Designing a minibinder against NrdI

NrdI is a small flavodoxin-like protein that helps activate class Ib ribonucleotide reductase. Our target comes from the Terrabacteria group of bacteria. The site is mostly loops, with some helix and a little strand, and it mixes charged, polar and hydrophobic side chains. All structures and binding effects here are computed, not measured, and may be mistaken.

Target sequence: MLIVYASKTGNVERFVRKLPAPRLLRICTGEEEVSEPCVLLTYTTGLGQVPPEVERFARRNQTHIRAVAASGNRNWGSNYAKAADRLAASFGFKVIHKFELSGRTEDVTRFWEGVRALALPRA

Starting binder, 85 residues: MSLTEQTLRTLRLGREMGGFIDLPLPVEGEPGKKYAAEVTQREDGSLDIEIFSEDPELLTPERVAEVARRVREEVRYVLEHLLNQ

In silico complex, binder last:
């Protein structure tokens, strides 16, 4: 499963570097195009908003996006990692994980389990 | 939670996880109005600070400069005096 991510201050970049042998695509402009299923991993702005480049990517590639996850900061209360919830509201994506900053080992495990579950065939 | 407590919490998490912070900053005397600060430490140790608000009236150059100054001093204080205690 391709992991498509955006990172502003390095938190998401550090998180994806903890994944076991991931296939990665970094969003730079939001004009990137994918031709395969992917999981979208974003940061959240301090206002609980979706980054502009992430919104552009999602709009362009929505038929390929199987799930979303987001980094945030619990200091924001109800706005914690809200970029994922806003993407879900706008495009109908499933939210598989939220984590603080660059994430703990538990976050890496939970996220990766969520990604692998998307690839499982139905019995 | 005070600005000092939020700053200390986030910097401790960042040390543990290798991250940087967003700080919700209440505007004193104006309930429900607040700033957000994104703080990045550069390789030379200096701080890069960006200030946000949902209220455009809070984003005057004077207010933004004052909020950024407060955030810089708070983060420096916490780094120098509190984080290793």
């Amino acid at each position: 499963m391709l992991i498509v991510y955006a990172s502003k201050t390095g938190n998401v970049e550090r998180f994806v570097r903890k994944l076991p042998a991931p296939r990665l695509l970094r969003i730079c402009t939001g004009e990137e195009e994918v031709s395969e299923p992917c999981v979208l991993l974003t940061y959240t702005t301090g206002l609980g908003q979706v980054p502009p480049e992430v919104e552009r990517f999602a709009r362009r590639n929505q038929t390929h996006i199987r799930a979303v996850a987001a980094s945030g900061n619990r200091n924001w209360g109800s706005n914690y990692a809200k970029a994922a919830d806003r993407l879900a509201a706008s495009f109908g994506f499933k939210v598989i994980h939220k984590f603080e900053l660059s994430g703990r080992t538990e976050d890496v495990t939970r996220f990766w389990e969520g990604v692998r579950a998307l690839a499982l065939p139905r019995a | 939670m005070s600005l000092t407590e939020q700053t200390l919490r986030t910097l401790r998490l960042g040390r543990e996880m290798g991250g940087f912070i967003d700080l919700p900053l209440p505007v004193e005397g104006e309930p429900g109005k607040k700033y957000a600060a994104e703080v990045t430490q550069r390789e030379d140790g200096s701080l890069d600070i960006e200030i946000f608000s949902e209220d455009p009236e809070l984003l005057t150059p004077e207010r933004v400069a004052e909020v950024a100054r407060r955030v810089r001093e708070e983060v420096r204080y916490v780094l120098e005096h509190l984080l290793n205690q």

Each variant is built on the running best and compared with it. Binder residues are given by position or marked as the binder's, so a bare name such as W76 always belongs to the target.

1. We begin with F to D at position 20 and L to Q at position 25. The loop phenylalanine grazes N11, R14 and L101, while the leucine, in strand 1, has no steady target contact. Is it true that these mutations would impair recognition? Prediction: not true, recognition improves, and this becomes the running best. The aspartate makes no steady contact and the glutamine only brushes W76, but binder T10, P24 and P26 gain contacts with L101, N73 and N75 respectively. The pair may help their neighbours settle.

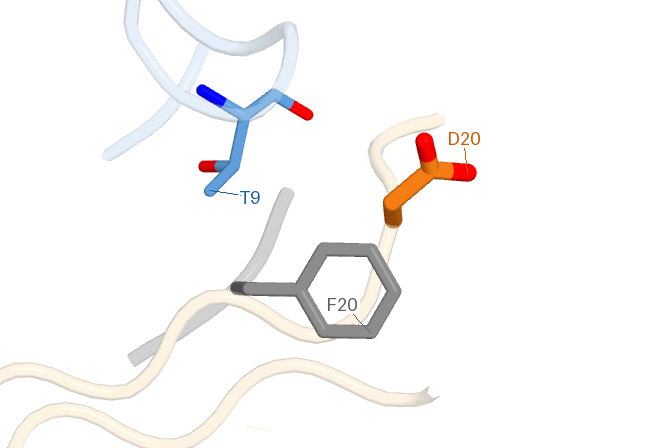
F to D at position 20 near target T9, with the old binder laid onto the new pose, the old side chain gray, the new one orange and target residues blue. These views use one predicted model apiece and draw its polar contacts as dashes; only those that persist from model to model count as bonds in the text.

2. Next come R to G at position 9 and T to W at position 10, in helix 1. Both original residues hydrogen bond to N73 and N75; the arginine also forms a salt bridge with E100, and the threonine rests against L101. What is the expected effect? Prediction: binding diminishes greatly, and the variant is dropped. No reliable pose emerges. Glycine has no side chain to offer, and tryptophan is probably too bulky for this polar cluster.

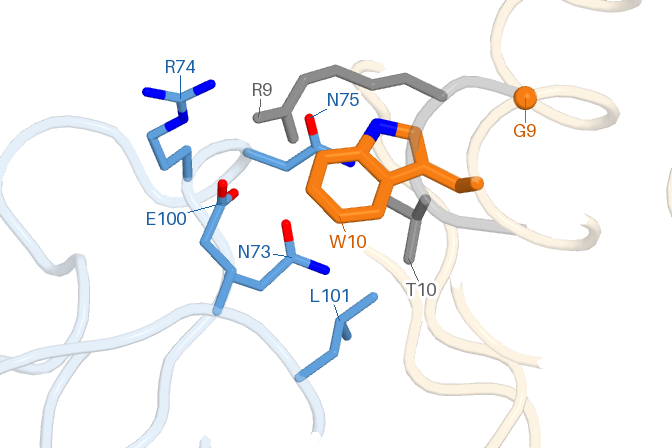
The mutations at positions 9 and 10, with target N73, R74, N75, E100 and L101.

3. Helix 1 takes Q to E at position 6, E to W at position 16 and M to R at position 17. The glutamine contacts N75, the glutamate pairs with R104, and the methionine lies along E100 and S102 through R104. Would this make the binder better? Prediction: probably not; it looks far worse and is discarded. The binder finds no dependable placement. Losing a salt bridge while adding positive charge near R104 is a plausible cause.

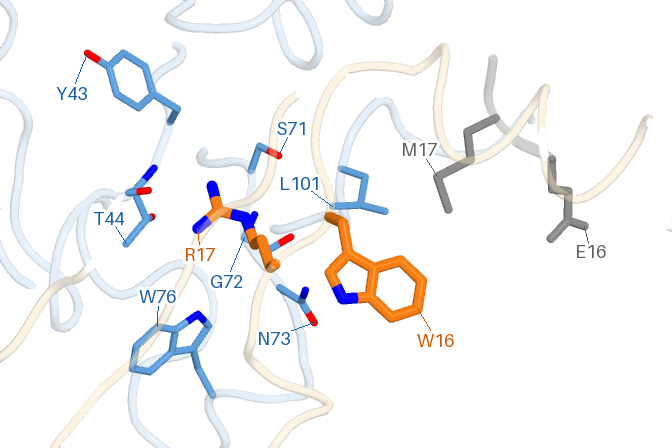
The mutations at positions 16 and 17, laid onto the earlier pose, with target Y43, T44, S71, G72, N73, W76 and L101.

4. Now take G to I at position 14, M to Q at position 17 and P to M at position 24. The glycine skims L101, the methionine covers the S102 loop, and the proline makes backbone hydrogen bonds with N73 and W76. Does this undermine what the running best does well? Prediction: no, it builds on it, and all three mutations stay. The glutamine hydrogen bonds to the backbone of E100 and S102, the new methionine packs against W76, and the isoleucine still only skims L101. Binder Q25 gains a bond to N75. These gains seem to outweigh lost contacts with K8, T45 and L101, though no one mutation can claim the credit.

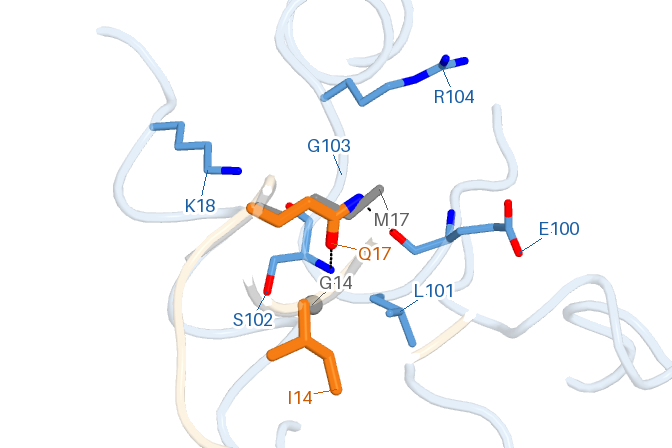
The mutations at positions 14 and 17, with target K18 and E100 through R104.

5. This variant combines D to N at position 22, K to P at position 34, F to M at position 52 and E to L at position 54. The aspartate rests on T9, the lysine has no steady partner, the phenylalanine grazes L47, and the glutamate touches L47 and hydrogen bonds to Q49. Does the binder attach better? Prediction: yes, and this is the new running best. The asparagine stays on T9, the leucine packs against L47, and the proline and methionine brush L47 too. Hydrophobic company may suit that target leucine better than charge does.

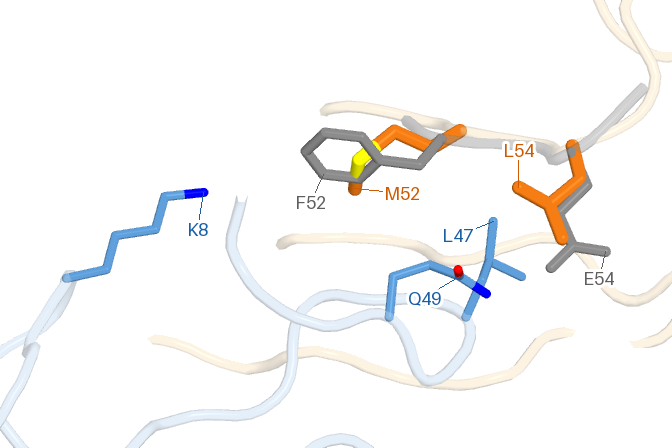
The mutations at positions 52 and 54, with target K8, L47 and Q49.

6. Consider M to Y at position 1, T to S at position 10, L to W at position 13 and E to M at position 38. The methionine grazes N75, the threonine bonds to N73 and N75, the leucine packs against E100 and L101, and the glutamate pairs with K8. How does recognition respond? Prediction: it suffers badly, so none is kept. There is no trustworthy pose to inspect, but crowding at position 13 and the loss of a salt bridge could both contribute.

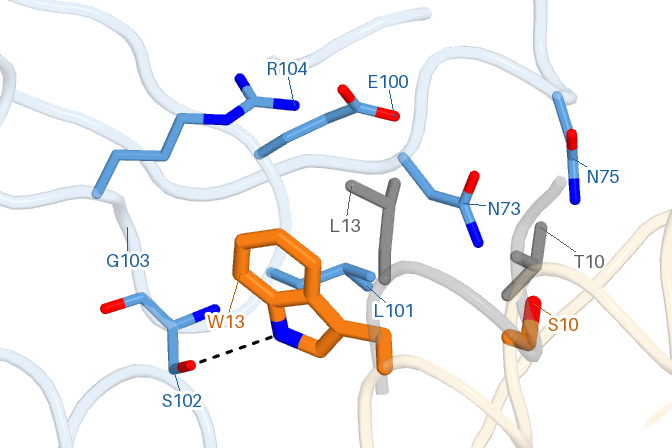
The mutations at positions 10 and 13, with target N73, N75 and E100 through R104.

7. The mutation here is N to L at position 22, where strand 1 rests on T9. True or false: it would impair recognition? Prediction: true, and severely, so the asparagine stays. Leucine still packs against T9, so the contacts do not explain the drop. The spot may need a polar group.

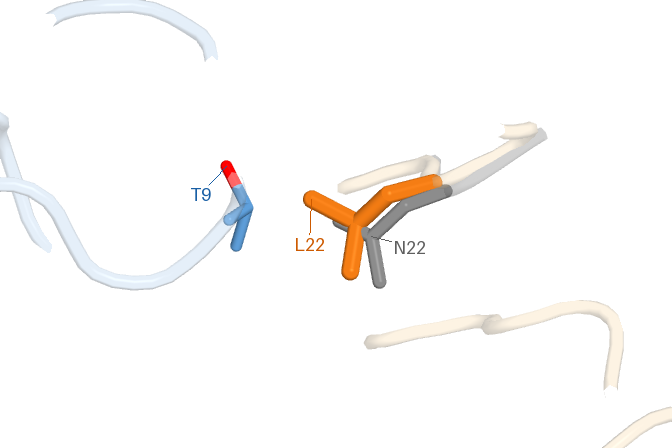
N to L at position 22, beside target T9.

8. We try T to N at position 10, G to D at position 18 and N to Y at position 22. The threonine bonds to N73 and N75, the loop glycine skims R14 and S102, and the asparagine sits on T9. In short, what should happen to binding? Prediction: it weakens sharply, and the variant is set aside. No convincing pose forms. Each replacement is larger than the original, so crowding is one possibility.

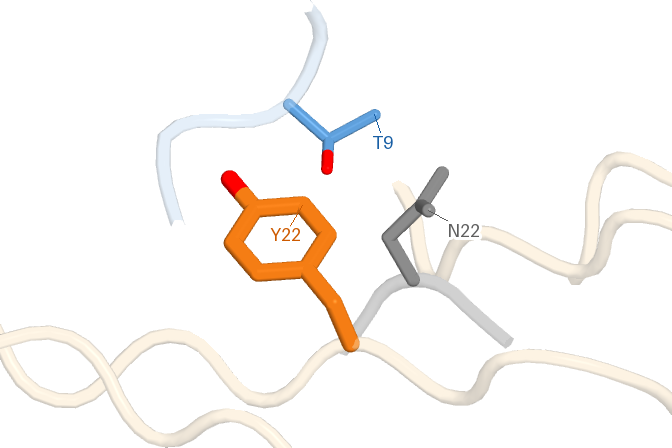
N to Y at position 22, laid onto the earlier pose, beside target T9.

9. The proline in strand 1 packs against N75 and W76. Would P to I at position 26 improve the binder? Prediction: probably not; it looks much worse, and the proline remains. Isoleucine touches only W76, and neighbouring binder Q25 loses its bond to N75. The proline ring may hold the strand in a shape that presents both residues to N75.

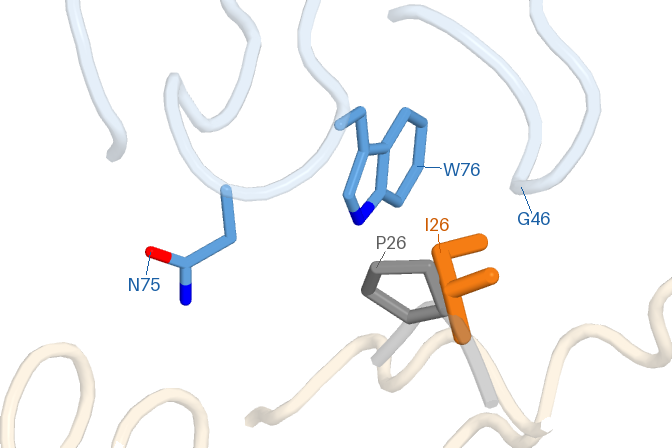
P to I at position 26, with target G46, N75 and W76.

10. The glutamate in strand 2 forms a salt bridge with K8. Does E to W at position 38 undercut the running best? Prediction: yes, binding weakens, and the mutation is dropped. Tryptophan packs against K8 and T9, but that apparently does not repay the lost charge pairing.

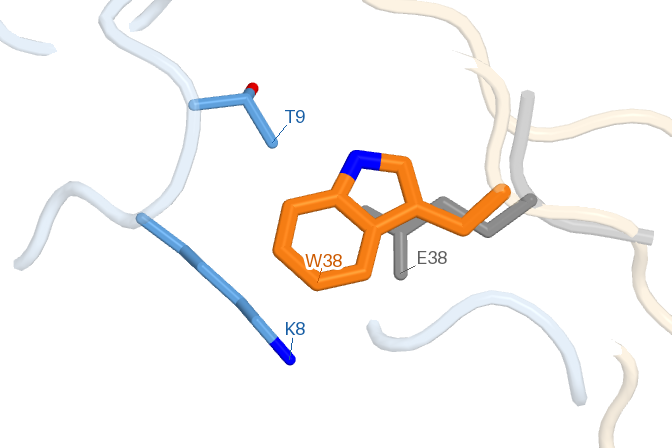
E to W at position 38, with target K8 and T9.

11. Two loops change, with G to Q at position 19 and L to Y at position 54. The glycine barely reaches R14, and the leucine lies against L47. Does the binder hold on better than before? Prediction: no, far less well, so neither is kept. The glutamine bonds to N11 and S102 and packs against R14, while the tyrosine adds a bond to the L47 backbone. However, binder Q17 loses its hold on the E100 backbone and G103. The new bonds may come at the cost of a better arrangement.

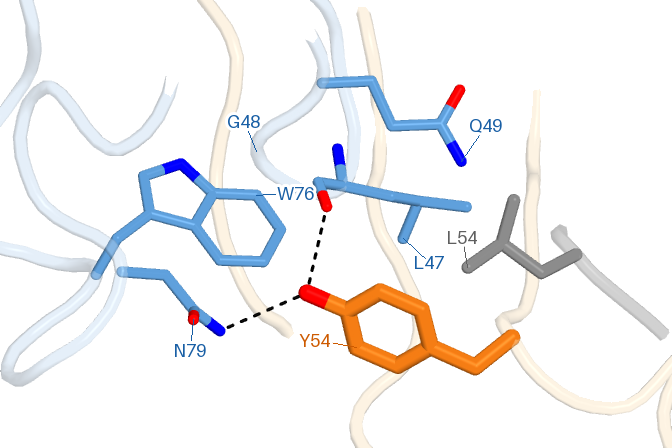
L to Y at position 54, with target L47, G48, Q49, W76 and N79.

12. Next are R to Y at position 9, Y to F at position 35 and A to L at position 36. The arginine binds N75 and E100, though it sits near the like charge of R74. The tyrosine brushes L47 and W76, and the alanine nestles against G46, L47 and W76. What happens to recognition? Prediction: it suffers greatly, and the running best stands. The new tyrosine hydrogen bonds to E100 but gives up the salt bridge and N75, and the phenylalanine makes no steady contact. The leucine and binder M24 both lose G46, suggesting that extra bulk props the surfaces apart.

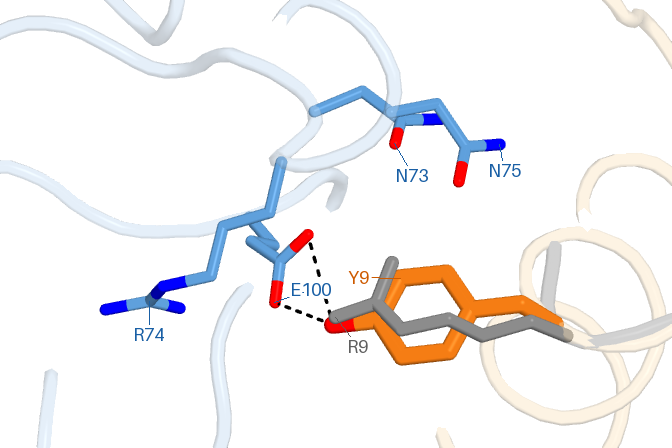
R to Y at position 9, with target N73, R74, N75 and E100.

13. N to D at position 22 restores the starting residue in place of the asparagine on T9. Is it true that this would impair recognition? Prediction: true, so the asparagine is retained. Aspartate touches T9 too, and the contacts leave the difference unexplained. Since the two are nearly the same size, the site seems to prefer a neutral amide, which probably contributed to the gain in variant 5.

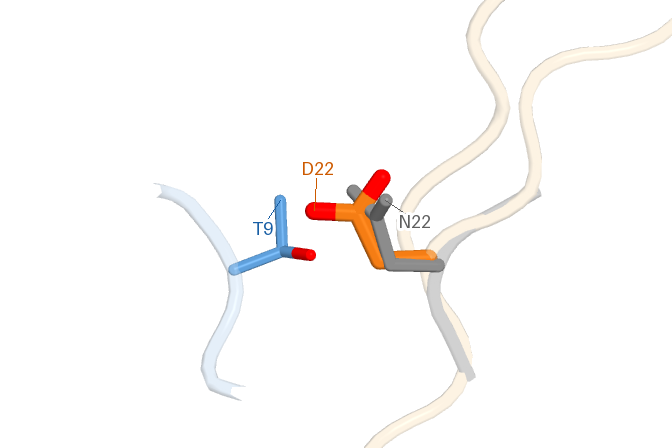
N to D at position 22, beside target T9.

14. The threonine in helix 1 bonds to N73 and N75. What effect is expected from T to S at position 10 alone? Prediction: binding diminishes, and the threonine stays. Serine keeps both bonds, but binder R9 loses its bond to N75. The threonine's methyl group may help keep this network in register.

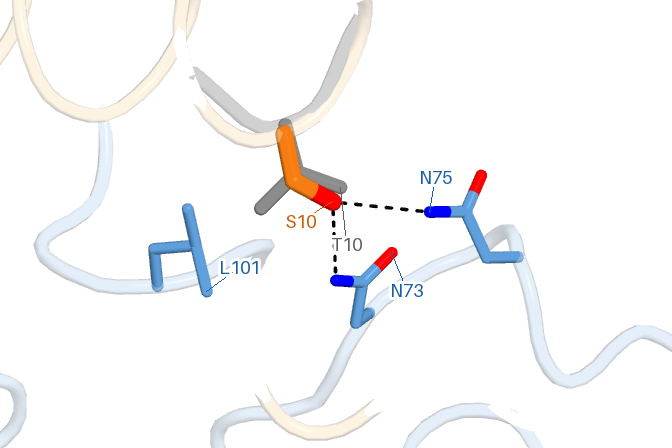
T to S at position 10, with target N73, N75 and L101.

15. The glycine just after helix 1 lightly touches R14 and S102. Would G to N at position 18 make a better binder? Prediction: probably not; it looks far worse and is rejected. Asparagine grazes only R14, and binder R9 again loses N75. Glycine may allow a turn that positions the helix, which would also fit the result with aspartate in variant 8.

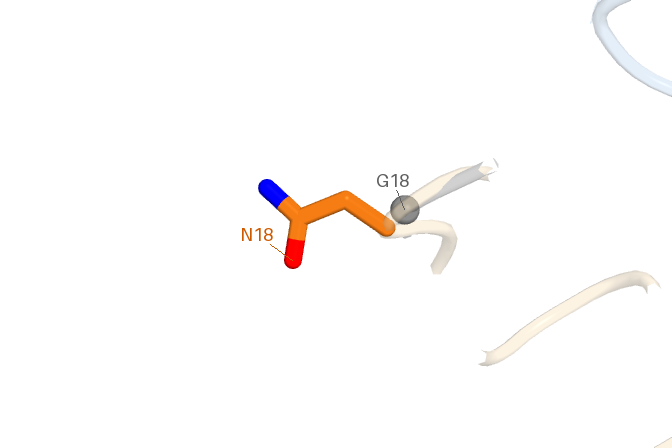
A close-up of G to N at position 18.

16. Now we combine T to L at position 10, Q to R at position 17 and P to A at position 34. The threonine bonds to N73 and N75, the glutamine to the E100 and S102 backbone, and the proline brushes L47. Does this erode the running best's strengths? Prediction: yes, drastically, and it goes no further. No reliable pose is found. Leucine lacks the threonine's hydroxyl, and arginine may be repelled by R104.

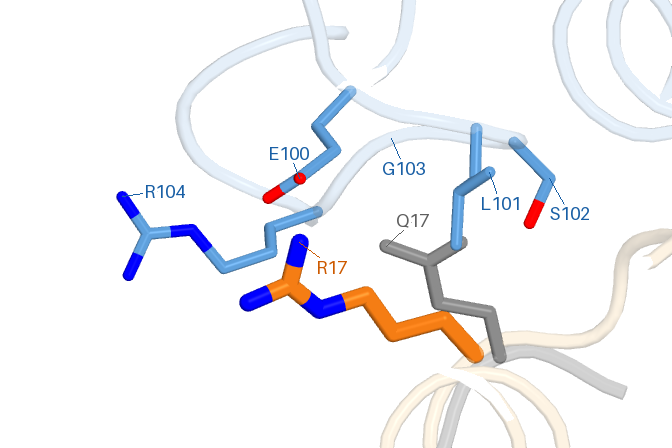
Q to R at position 17, with target E100 through R104.

17. This variant carries L to Q at position 13, Q to M at position 17, P to V at position 26 and P to K at position 34. The leucine packs against E100 and L101, the glutamine bonds to the E100 and S102 backbone, and the prolines touch N75 and W76 (position 26) and, lightly, L47 (position 34). Is attachment better? Prediction: no, it is much poorer, and all four are dropped. The new glutamine bonds to E100, but the methionine only packs and the lysine has no steady partner. Valine repeats the pattern of isoleucine, with positions 25 and 26 both losing N75, so it may account for part of the decline.

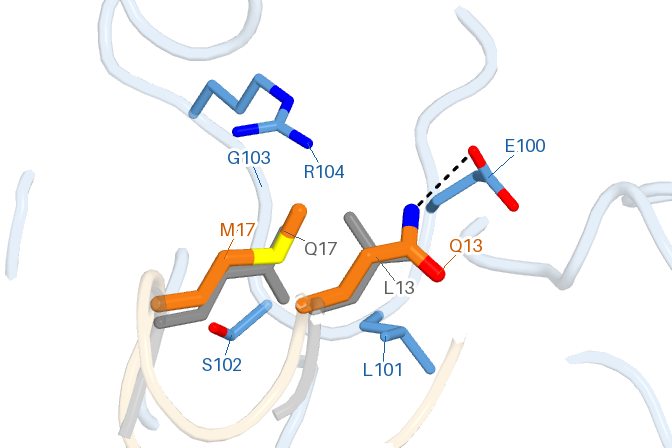
The mutations at positions 13 and 17, with target E100 through R104.

18. Take L to F at position 13, M to K at position 24 and A to G at position 36. The leucine lies against E100 and L101, the methionine against G46 and W76, and the alanine against G46, L47 and W76. How does recognition fare? Prediction: it suffers heavily, and the variant is discarded. Phenylalanine reaches further, to G103 and R104, but binder Q17 loses its bonds to the target backbone and binder T10 loses N73. The lysine makes only backbone bonds, and the glycine hardly touches the target. The likely picture is crowding at one patch and thinned packing at the other.

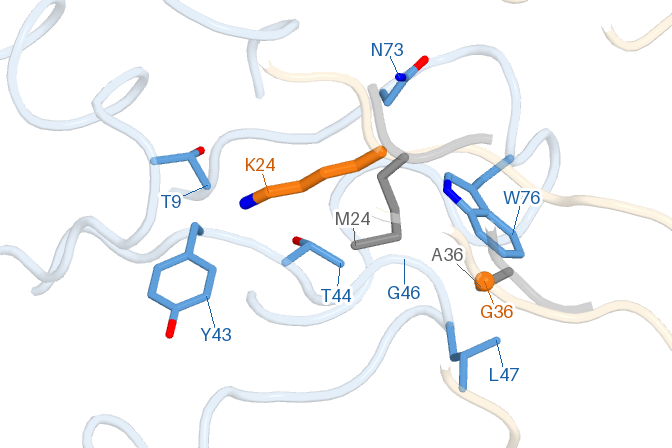
The mutations at positions 24 and 36, with target T9, Y43, T44, G46, L47, N73 and W76.

19. The mutation is T to I at position 7, a helix 1 site with no steady target contact. Would it be true to say recognition is impaired? Prediction: not true; it improves, and the isoleucine is kept. It makes no steady contact either, and binder A36 loses G46, so the interface does not explain the gain. Isoleucine may stabilize the binder's own fold.

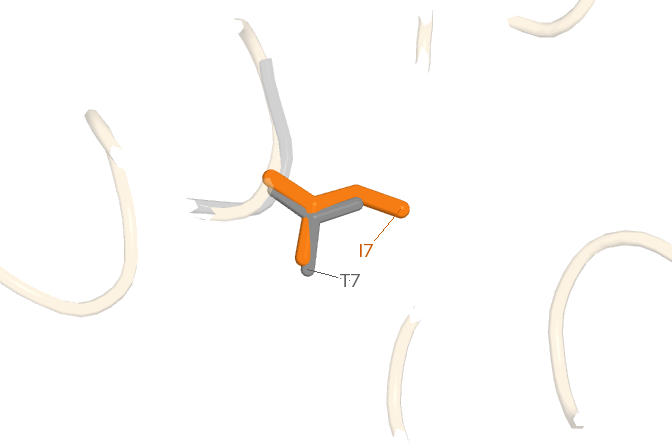
A close-up of T to I at position 7.

The overall best is variant 19, which also carries the mutations of variants 1, 4 and 5. It is predicted to bind far better than the starting design, with a confidently modelled interface.

Final binder: MSLTEQILRTLRLIREQGGDINLMQPVEGEPGKPYAAEVTQREDGSLDIEIMSLDPELLTPERVAEVARRVREEVRYVLEHLLNQ

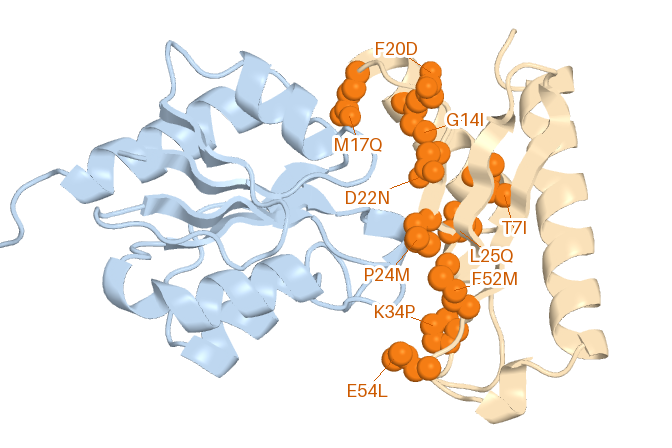
The final complex, with the target pale blue, the binder pale orange and side chains that differ from the start as orange spheres.

So what does NrdI want from a binder? The predictions favor a precise polar network on helix 1. Binder R9 and T10 hydrogen bond to target N73 and N75, with binder Q6 also on N75, and the arginine pairs with target E100. Further along, they favor a medium-sized hydrophobic residue at position 13 against L101, an acid at 16 facing R104, and glutamine at 17 bonding to the target backbone, although these were changed only in combinations.

On the strands and loops, the predictions favor a neutral amide at position 22 against T9, glutamine at 25 and proline at 26 beside N75, and snug nonpolar packing around W76 and L47 from binder M24, A36 and L54. Glutamate is preferred to tryptophan at 38, even though its salt bridge with K8 is not among the final modelled contacts. Away from the main contacts, glycine at 18 and isoleucine at 7 are also favored.

The predictions argue against bulky aromatics at positions 10, 13 and 22, arginine at 17, and giving up the proline at 26. They also warn against chasing contacts for their own sake, since several variants add new ones while disturbing the existing network and are predicted to bind less well.